Designing a nanobody against ribosomal protein S9

A tyrosine sits amid the helices of this binding site, with a histidine and a leucine on one side and acidic residues nearby. It belongs to the target, 30S ribosomal protein S9 from a Micrarchaeota archaeon. The structures and binding effects described here all come from computation, and none has been observed experimentally.

Target sequence: MAKKPKVALARGKRKEAIARASVKSGKGRITINGRDWKVYFPDPHFQLYLQDILDIIGKKLNKVDITINVKGGGPVGQLQAVRTAIARGVVEYFGDESLEQQFDQYDKFVLTEDSRRVEPKKDRQKKARAKYQKSYR

Starting nanobody: EVQLVESGGGLVQPGGSLRLSCAASGYTGRFLVMGWYRQAPGKGREFVAAINLAGGTKYADSVKGRFTISRDNSKNTVYLQMNSLRAEDTAVYYCAASEPGSGEFAYWGQGTQVTVSS

The two are predicted to dock like this:
């Protein structure tokens, strides 16, 4: 059976921000809405926040091109959505369980939905919100 | 509850050095990005330097080659070594930190004054 060209598709979402990544064979280009990712996010803090997952991916980045379309939300939400979309897309593209584990060990939020957007769980203690209030302050 | 506490500010002559420290208390995890901003009288807050958990750094052009940021991940502490200080470096210096799952600095210190005066 002939193999089709490999493309991995992934989504990241934070509040209103939705990022969709397409990961395919390439030479290490990362573009967001048609622009280089460092042009799209010029803030040094944002670049450092995104660079950490790129460093975890390492040399495998040179084997792919990643195209991201992001819409909605503000700059912080878009940054988070793009970060998740890249990480999920690369894990899917390579099928790499070791890479998935490295992401989870580094930052448990990178591969998962932002917990602030999920409905509150009812089986926690009644005062669970008070215990977790530091996230929003 | 979570507090960032800066130390090491003071009065110094031009060409001198200071080392700022910022220690976190009340937080049991590790911050992904820690950094320093400064604000001079009558000006807006300005980025100085930042460092991520993996050791990657960024510096404002005005401080490159003179300032060095570092961190001790076991203590949630970030440092700023400031050499060759100039009058233009006079400002209140603020420590900032971002936690996992956040793309913004959620925590800020109260600031420490650095005064460079002849």
């Amino acid at each position: 059976m002939a193999k089709k060209p490999k493309v991995a598709l992934a989504r990241g979402k934070r509040k209103e921000a939705i990022a969709r990544a397409s990961v395919k064979s390439g030479k290490g280009r990362i573009t967001i809405n048609g622009r280089d990712w460092k042009v799209y996010f010029p803030d040094p803090h944002f670049q450092l926040y995104l660079q950490d997952i790129l460093d975890i991916i390492g040399k495998k980045l040179n084997k792919v091109d990643i195209t991201i379309n992001v819409k909605g939300g503000g700059p912080v939400g878009q940054l988070q959505a793009v970060r998740t979309a890249i990480a999920r897309g690369v894990v899917e593209y390579f099928g790499d369980e070791s890479l998935e584990q490295q992401f989870d060990q580094y930052d448990k939020f990178v591969l998962t939905e932002d917990s602030r957007r999920v409905e509150p769980k009812k089986d926690r203690q009644k005062k669970a919100r008070a215990k977790y209030q530091k996230s929003y302050r | 509850e979570v507090q960032l506490v800066e130390s090491g500010g003071g009065l110094v002559q031009p060409g001198g050095s200071l080392r700022l420290s910022c220690a976190a208390s009340g937080y049991t995890g590790r911050f992904l990005v820690m950094g320093w901003y400064r604000q001079a009288p009558g000006k807006g807050r300005e980025f100085v330097a930042a460092i991520n958990l993996a050791g990657g750094t960024k510096y404002a052009d005005s401080v490159k080659g003179r300032f060095t940021i570092s961190r001790d991940n076991s203590k949630n502490t970030v440092y700023l070594q400031m050499n060759s200080l100039r009058a233009e470096d006079t400002a209140v210096y603020y420590c900032a930190a971002s936690e996992p799952g956040s793309g913004e600095f959620a925590y800020w210190g109260q600031g420490t004054q650095v005064t460079v005066s002849s």

Numbering runs sequentially along each chain, without an antibody scheme. Initially, the binder's CDR1 loop rests against that tyrosine, target Y49. CDR2 meets target L48 and Y106, and CDR3 reaches target H45, V76 and Q80. Each design is compared with the parent sequence, the best design up to that point, and every change is in the binder.

Q: Real talk, is G103→F bad news for predicted binding?

A: Yes, predicted binding suffers. Binder G103, in CDR3, lies loosely against target H45, F46, Y49, V76, L79 and Q80. With phenylalanine the binder cannot be placed reliably, perhaps because this spot needs glycine's small size or flexibility. The parent sequence stays.

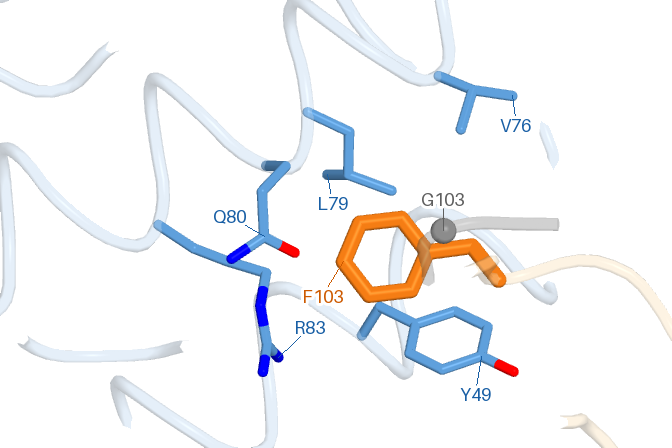
G103→F near target Y49, V76, L79, Q80 and R83, with the old side chain gray, the new one orange and target residues blue. Only one of the repeated predictions is pictured each time, with dashes for its possible hydrogen bonds; only those that persist from model to model count as bonds in the text.

Q: Any predicted binding penalty from K58→Y?

A: Yes, a large one. In CDR2, binder K58 lies against target P44 and L48 and hydrogen-bonds to Q47. Tyrosine leaves no dependable pose, which suggests that a rigid ring cannot replace lysine's flexible chain and polar tip. The change is dropped.

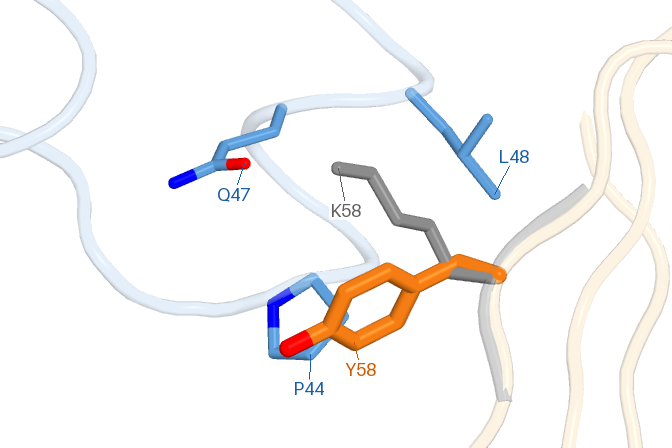
K58→Y overlaid on the earlier pose, with target P44, Q47 and L48.

Q: Is the L32→P variant predicted to bind better, worse or the same as the parent sequence?

A: Better. Binder L32, in CDR1, touches target Y49, Y106 and D107, whereas proline keeps only Y49. The contacts do not explain the gain, though proline might stiffen the loop helpfully. This design becomes the parent sequence.

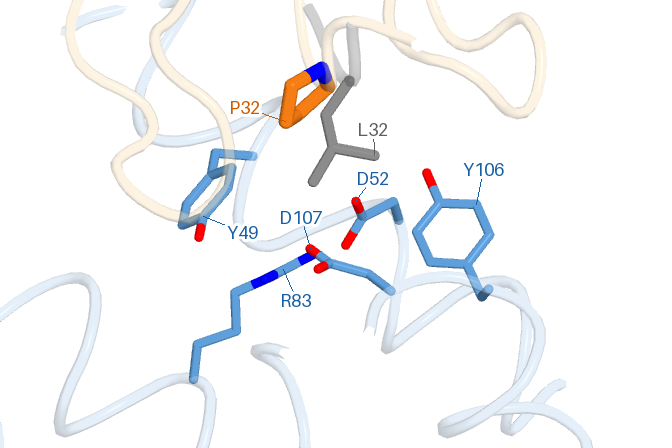
L32→P with target Y49, Y106 and D107.

Q: What is the net effect on modelled binding when the parent sequence receives N52→T?

A: A large net loss. Binder N52, in CDR2, nestles against target L48 and hydrogen-bonds to its backbone. With threonine, no convincing complex emerges. Although also polar, threonine is shorter and branched, and probably cannot reproduce the amide's bonding geometry. N52 stays.

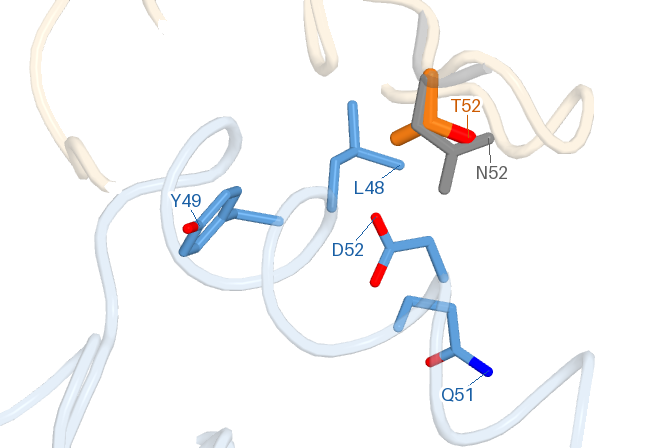
N52→T overlaid on the earlier pose, with target L48, Y49, Q51 and D52.

Q: What is your verdict on A54→R: a help, a hindrance or neither for predicted binding?

A: A help. Binder A54, in CDR2, only grazes target D55 and Y106. Arginine lies along target D52 and I56, and its backbone hydrogen-bonds to D52. Binder N52 and the L53 backbone also gain bonds to D52, while the binder's S102 backbone loses one to target Y49. A long, positive side chain plausibly suits this acidic patch, and R54 is carried forward.

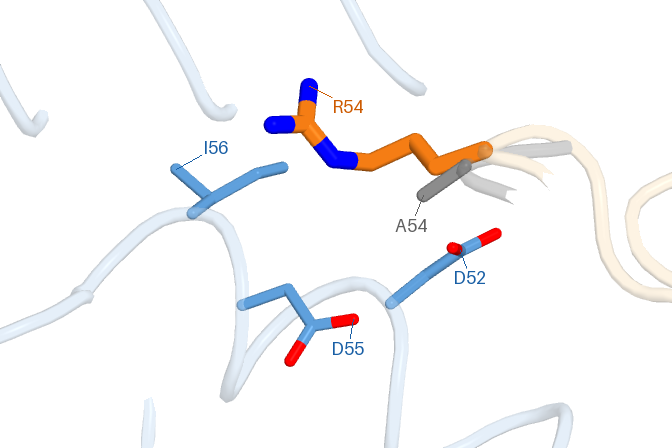
A54→R with target D52, D55 and I56.

Q: Would G56→F, E99→R and F105→W together damage the modelled interface?

A: No, they likely benefit binding. In CDR2, binder G56 only skims target L48, while phenylalanine covers Q51 and D55. In CDR3, W105 keeps the old ring's contact with target H45 and adds a hydrogen bond, which tryptophan's ring NH makes possible. Binder E99 brushes target V118, and R99 has no lasting contact.

Elsewhere, binder R54 gains a salt bridge to target D55 and S102 regains its bond to Y49, while L53 loses its bond to D52. No single change can be credited, and all three enter the parent sequence.

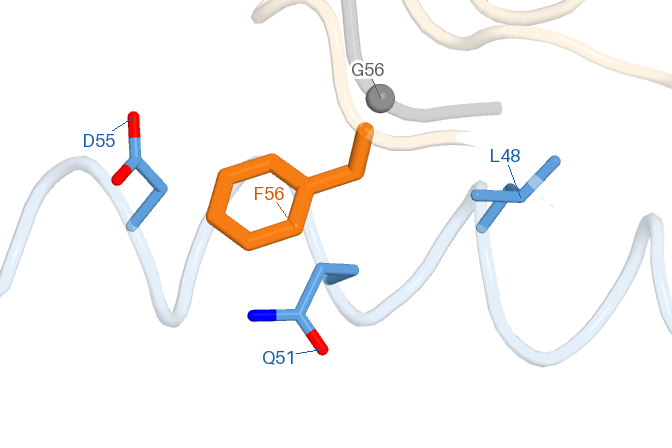
G56→F with target L48, Q51 and D55.

Q: Is R54→I bad news for predicted binding?

A: Yes, it is expected to suffer. Isoleucine still touches target D52 and D55, but loses arginine's salt bridge to D55, backbone bond to D52 and contacts with I56 and Y106. Like the earlier alanine, it lacks the reach and charge this patch seems to favor. R54 remains.

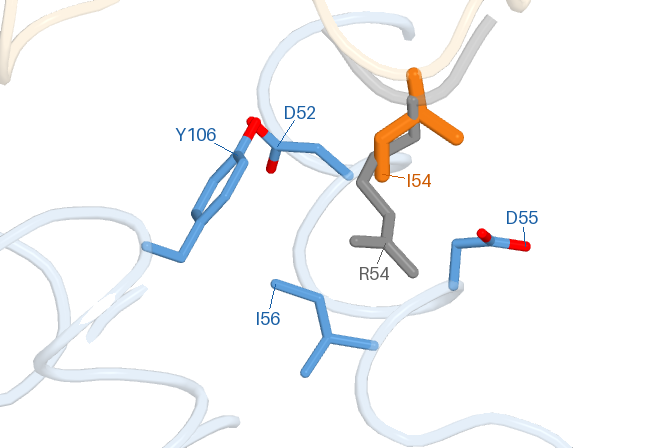
R54→I with target D52, D55, I56 and Y106.

Q: Does A50→R carry any predicted binding penalty?

A: Yes, a heavy one. Binder A50, at the start of CDR2, makes only faint contact with target L48. With arginine the binder finds no trustworthy placement, possibly because a long, charged side chain has no room beside that leucine. A50 is kept.

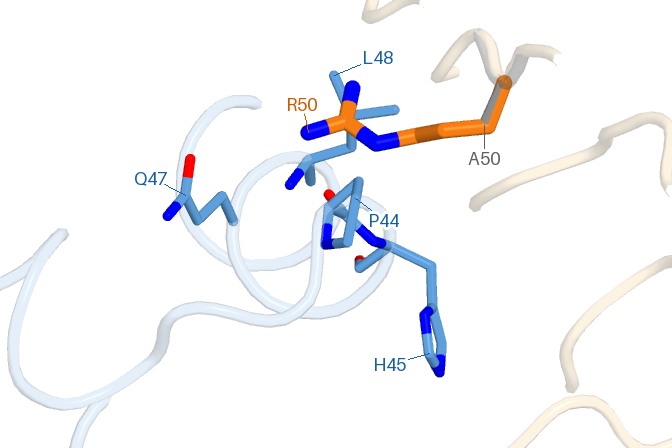
A50→R overlaid on the earlier pose, with target P44, H45, Q47 and L48.

Q: Does L53→I make predicted binding better, worse or the same?

A: Worse. Both side chains rest on target Y106 from CDR2, so the contacts do not account for the difference. Branching nearer the backbone may fit this loop less well. The parent sequence is unchanged.

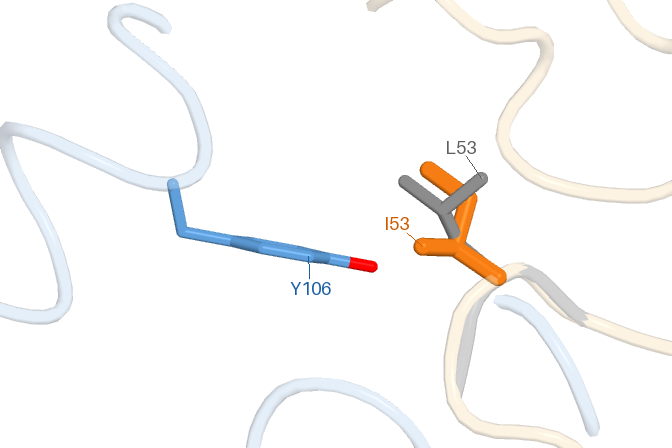
L53→I with target Y106, the old binder overlaid on the new pose.

Q: What net effect does P32→L have on computed binding?

A: A net gain. Leucine keeps proline's contact with target Y49 and again reaches Y106 and D107. The binder's L53 backbone recovers its bond to target D52, although K58 loses packing against Q47 and S102 loses its bond to Y49. The opposite change also helped earlier, so the preference may depend on the intervening changes, or reflect uncertainty in the predictions. L32 returns to the parent sequence.

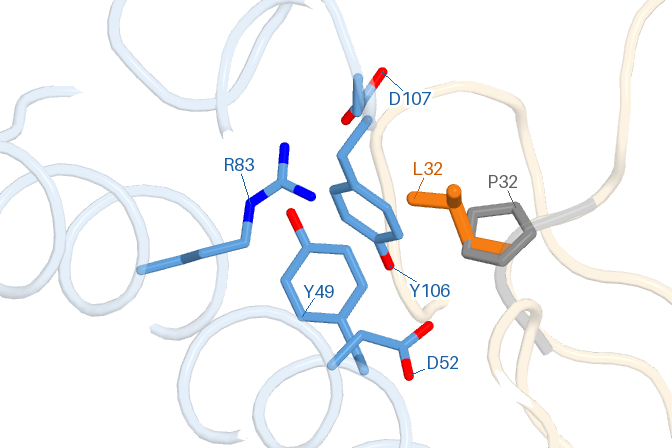
P32→L with target Y49, Y106 and D107.

Q: Are R30→W, G103→P and W105→E together a help, a hindrance or neither for predicted binding?

A: A major hindrance. In the parent sequence, binder R30 in CDR1 brushes target Q105 and Y106, G103 sits lightly by Y49 and its neighbors, and W105 bonds to H45. The variant has no reliable pose. A stiffened CDR3 or the loss of the ring against H45 could be responsible, but the effects cannot be separated. None is kept.

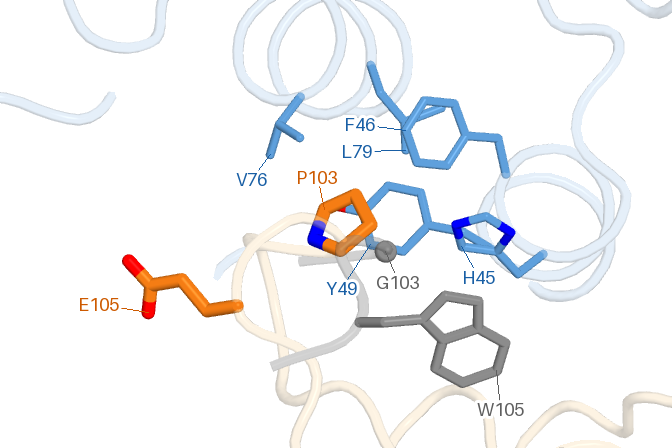
G103→P and W105→E overlaid on the earlier pose, with target H45, F46, Y49, V76 and L79.

Q: Can you tell me whether combining R54→A, G103→S and W105→F damages the modelled interface?

A: Yes, binding likely suffers greatly. Alanine gives up all of R54's steady contacts, including the salt bridge to target D55, and S103 only grazes Q80. F105 spreads across target H45, F46, Y49, V76 and L79 but lacks tryptophan's hydrogen bond.

The binder shifts: its S98 gains a bond to target H45, while N52 loses its bond to L48, L53 its bond to D52 and F56 its contact with Q51. The weakened CDR2 hold may outweigh the new packing. All three changes are discarded.

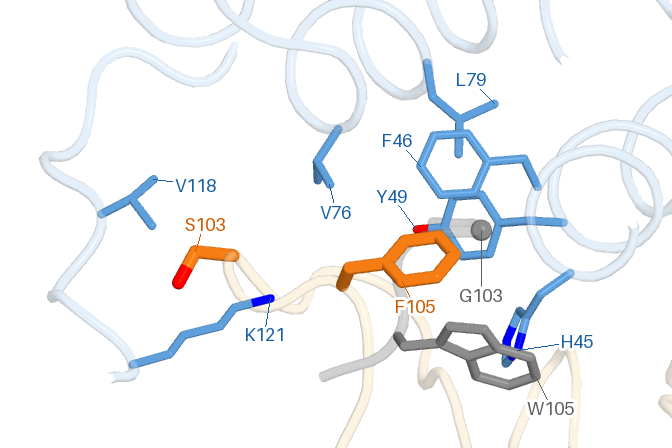
W105→F and G103→S with target H45, F46, Y49, V76 and L79, the old binder overlaid on the new pose.

Q: Honestly, is E104→Y bad news for predicted binding?

A: Yes, it suffers badly. Either side chain at this CDR3 position touches target V76. With tyrosine, however, binder R54 loses contact with target Y106 and the G101 backbone loses its bond to Y49. The bulky ring may disturb how the loops sit. E104 stays.

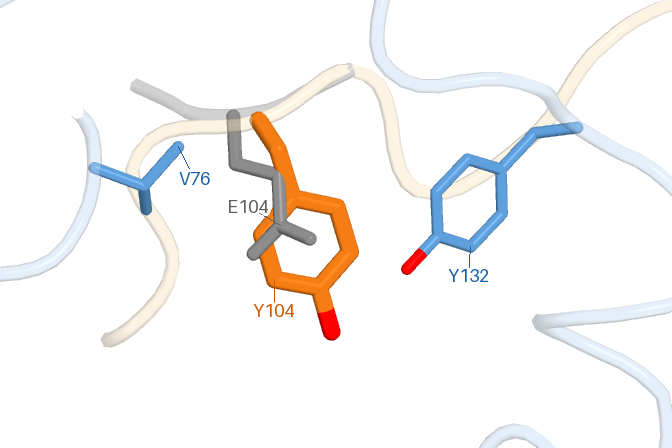
E104→Y with target V76 and Y132, the old binder overlaid on the new pose.

Q: Any predicted penalty from A50→L, L53→N and G101→L together?

A: Yes, a steep one. Binder L50 adds packing against target P44, H45 and L48, while N53 loses leucine's hold on Y106 and backbone bond to D52. In CDR3, L101 reaches target F109 and keeps the backbone bond to Q80, but not the one to Y49.

Binder K58 and S98 gain contacts with target Q47 and H45, respectively. However, binder L32 loses target D107, V33 loses Y49 and N52 loses its bond to L48. The added bulk seems to displace established contacts, though no one change can be blamed. The parent sequence stands.

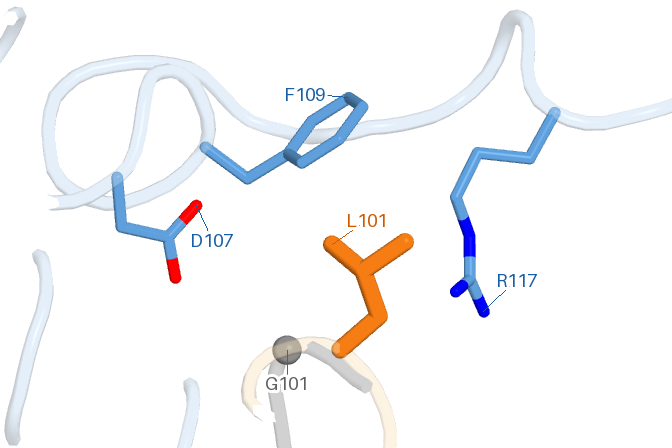
G101→L with target D107, F109 and R117.

Q: With L53→T, S102→N and G103→T, is predicted binding better, worse or the same?

A: Much worse. Binder T53 contacts and hydrogen-bonds to target D52 but leaves Y106, and position 102 in CDR3 stays only lightly engaged. T103 presses against target Y49, L79, Q80 and R83 and bonds to Q80, while binder S98 gains a bond to Y49.

Meanwhile, binder R54 loses its salt bridge, L32 loses target D107 and V33 loses H45. The new contacts apparently fail to compensate, and the set is dropped.

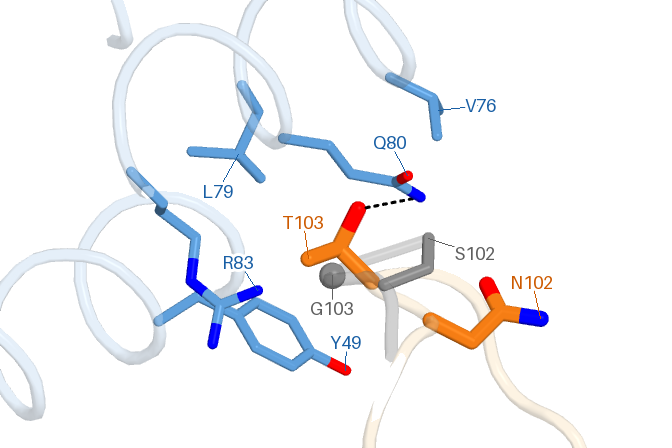
G103→T and S102→N with target Y49, V76, L79, Q80 and R83.

Q: What is the net effect of N52→L on modelled binding?

A: A severe loss. Binder N52 now hydrogen-bonds to both target D52 and the L48 backbone. Leucine is similar in size, but its side chain can make neither bond, and the pose becomes unreliable. Together with the threonine result, this suggests that the amide itself matters. N52 is retained.

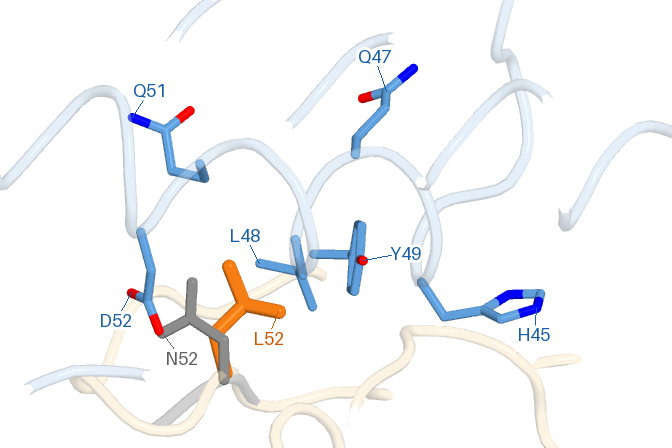
N52→L overlaid on the earlier pose, with target L48, Y49, Q51 and D52.

Q: Your verdict on G103→L: help, hindrance or neither for predicted binding?

A: A serious hindrance. Where glycine makes only light contact, leucine fits against target Y49, L79, Q80 and R83, with a backbone bond to Y49, which binder S98 now also touches. Yet binder N52 and L53 both lose their bonds to target D52. Filling this space may lever CDR2 out of position. G103 stays.

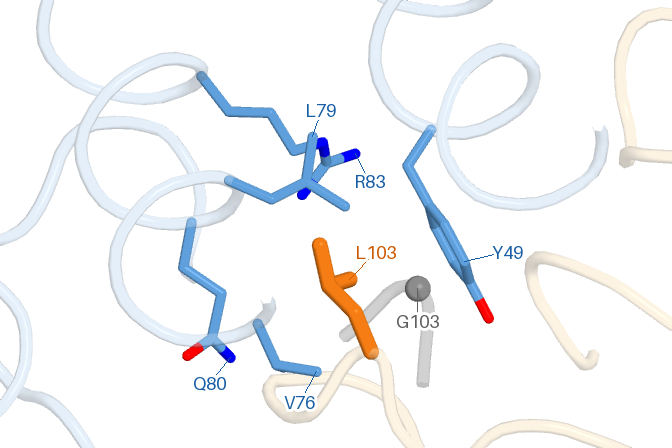
G103→L with target Y49, V76, L79, Q80 and R83.

Q: Would V33→F, N52→Y and G103→P together damage the modelled interface?

A: Yes, binding likely suffers severely. Binder V33, in CDR1, sits against target H45, L48 and Y49, N52 supplies its hydrogen bonds, and G103 lies close to Y49. With the replacements, no credible pose is found. Other single changes at 52 and 103 are already unfavorable, so this says little about V33→F alone. None is adopted.

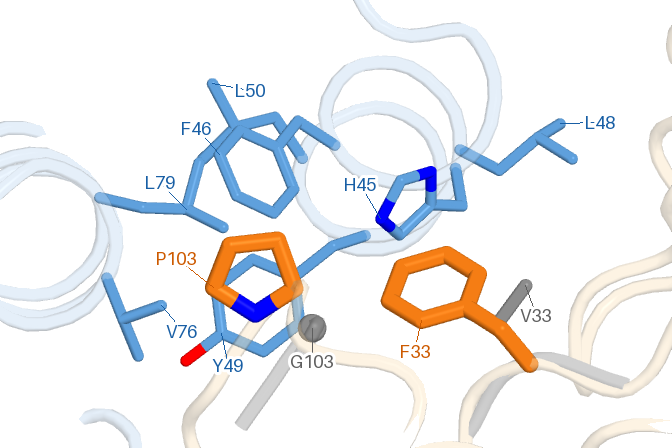
G103→P and V33→F overlaid on the earlier pose, with target H45, F46, L48 and Y49.

The best design overall is the one produced by P32→L. It differs from the start by A54→R, G56→F, E99→R and F105→W, and is predicted to bind far better, with a confidently modelled interface.

Final nanobody: EVQLVESGGGLVQPGGSLRLSCAASGYTGRFLVMGWYRQAPGKGREFVAAINLRGFTKYADSVKGRFTISRDNSKNTVYLQMNSLRAEDTAVYYCAASRPGSGEWAYWGQGTQVTVSS

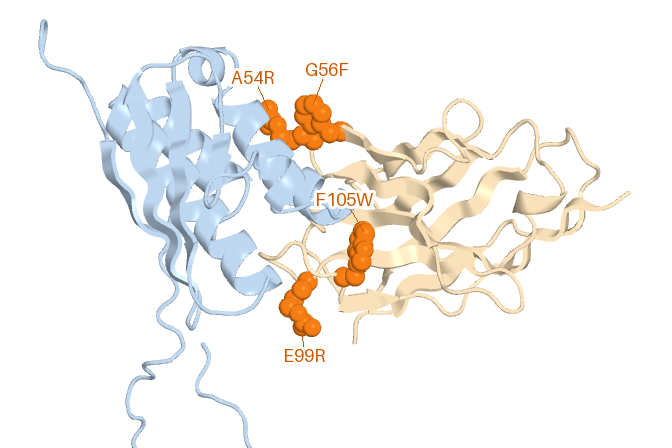
The final complex, with the target pale blue, the binder pale orange and side chains that differ from the start as orange spheres.

The predictions favor a binder whose CDR2 grips the target's helical stretch from P44 to I56. That means asparagine at binder position 52 to bond with target D52 and the L48 backbone, leucine at 53 against Y106, and a long, positive arginine at 54 by D52 and D55. Lysine at 58 is preferred to tyrosine for reaching Q47, despite lying near the like-charged target K38.

Around target H45 and Y49, the favored design has hydrophobic L32 and V33, with the G101 backbone bonding to target Y49 and Q80 and E104 against V76. Its aromatic F56 covers target Q51 and D55 and its W105 bonds to H45, although these rings are supported only as a group with R99.

The predictions argue for keeping binder positions 50 and 103 small and avoiding tyrosine at 104. Above all, they disfavor extra packing that costs CDR2 its hydrogen bonds to target L48 and D52 or its salt bridge to D55.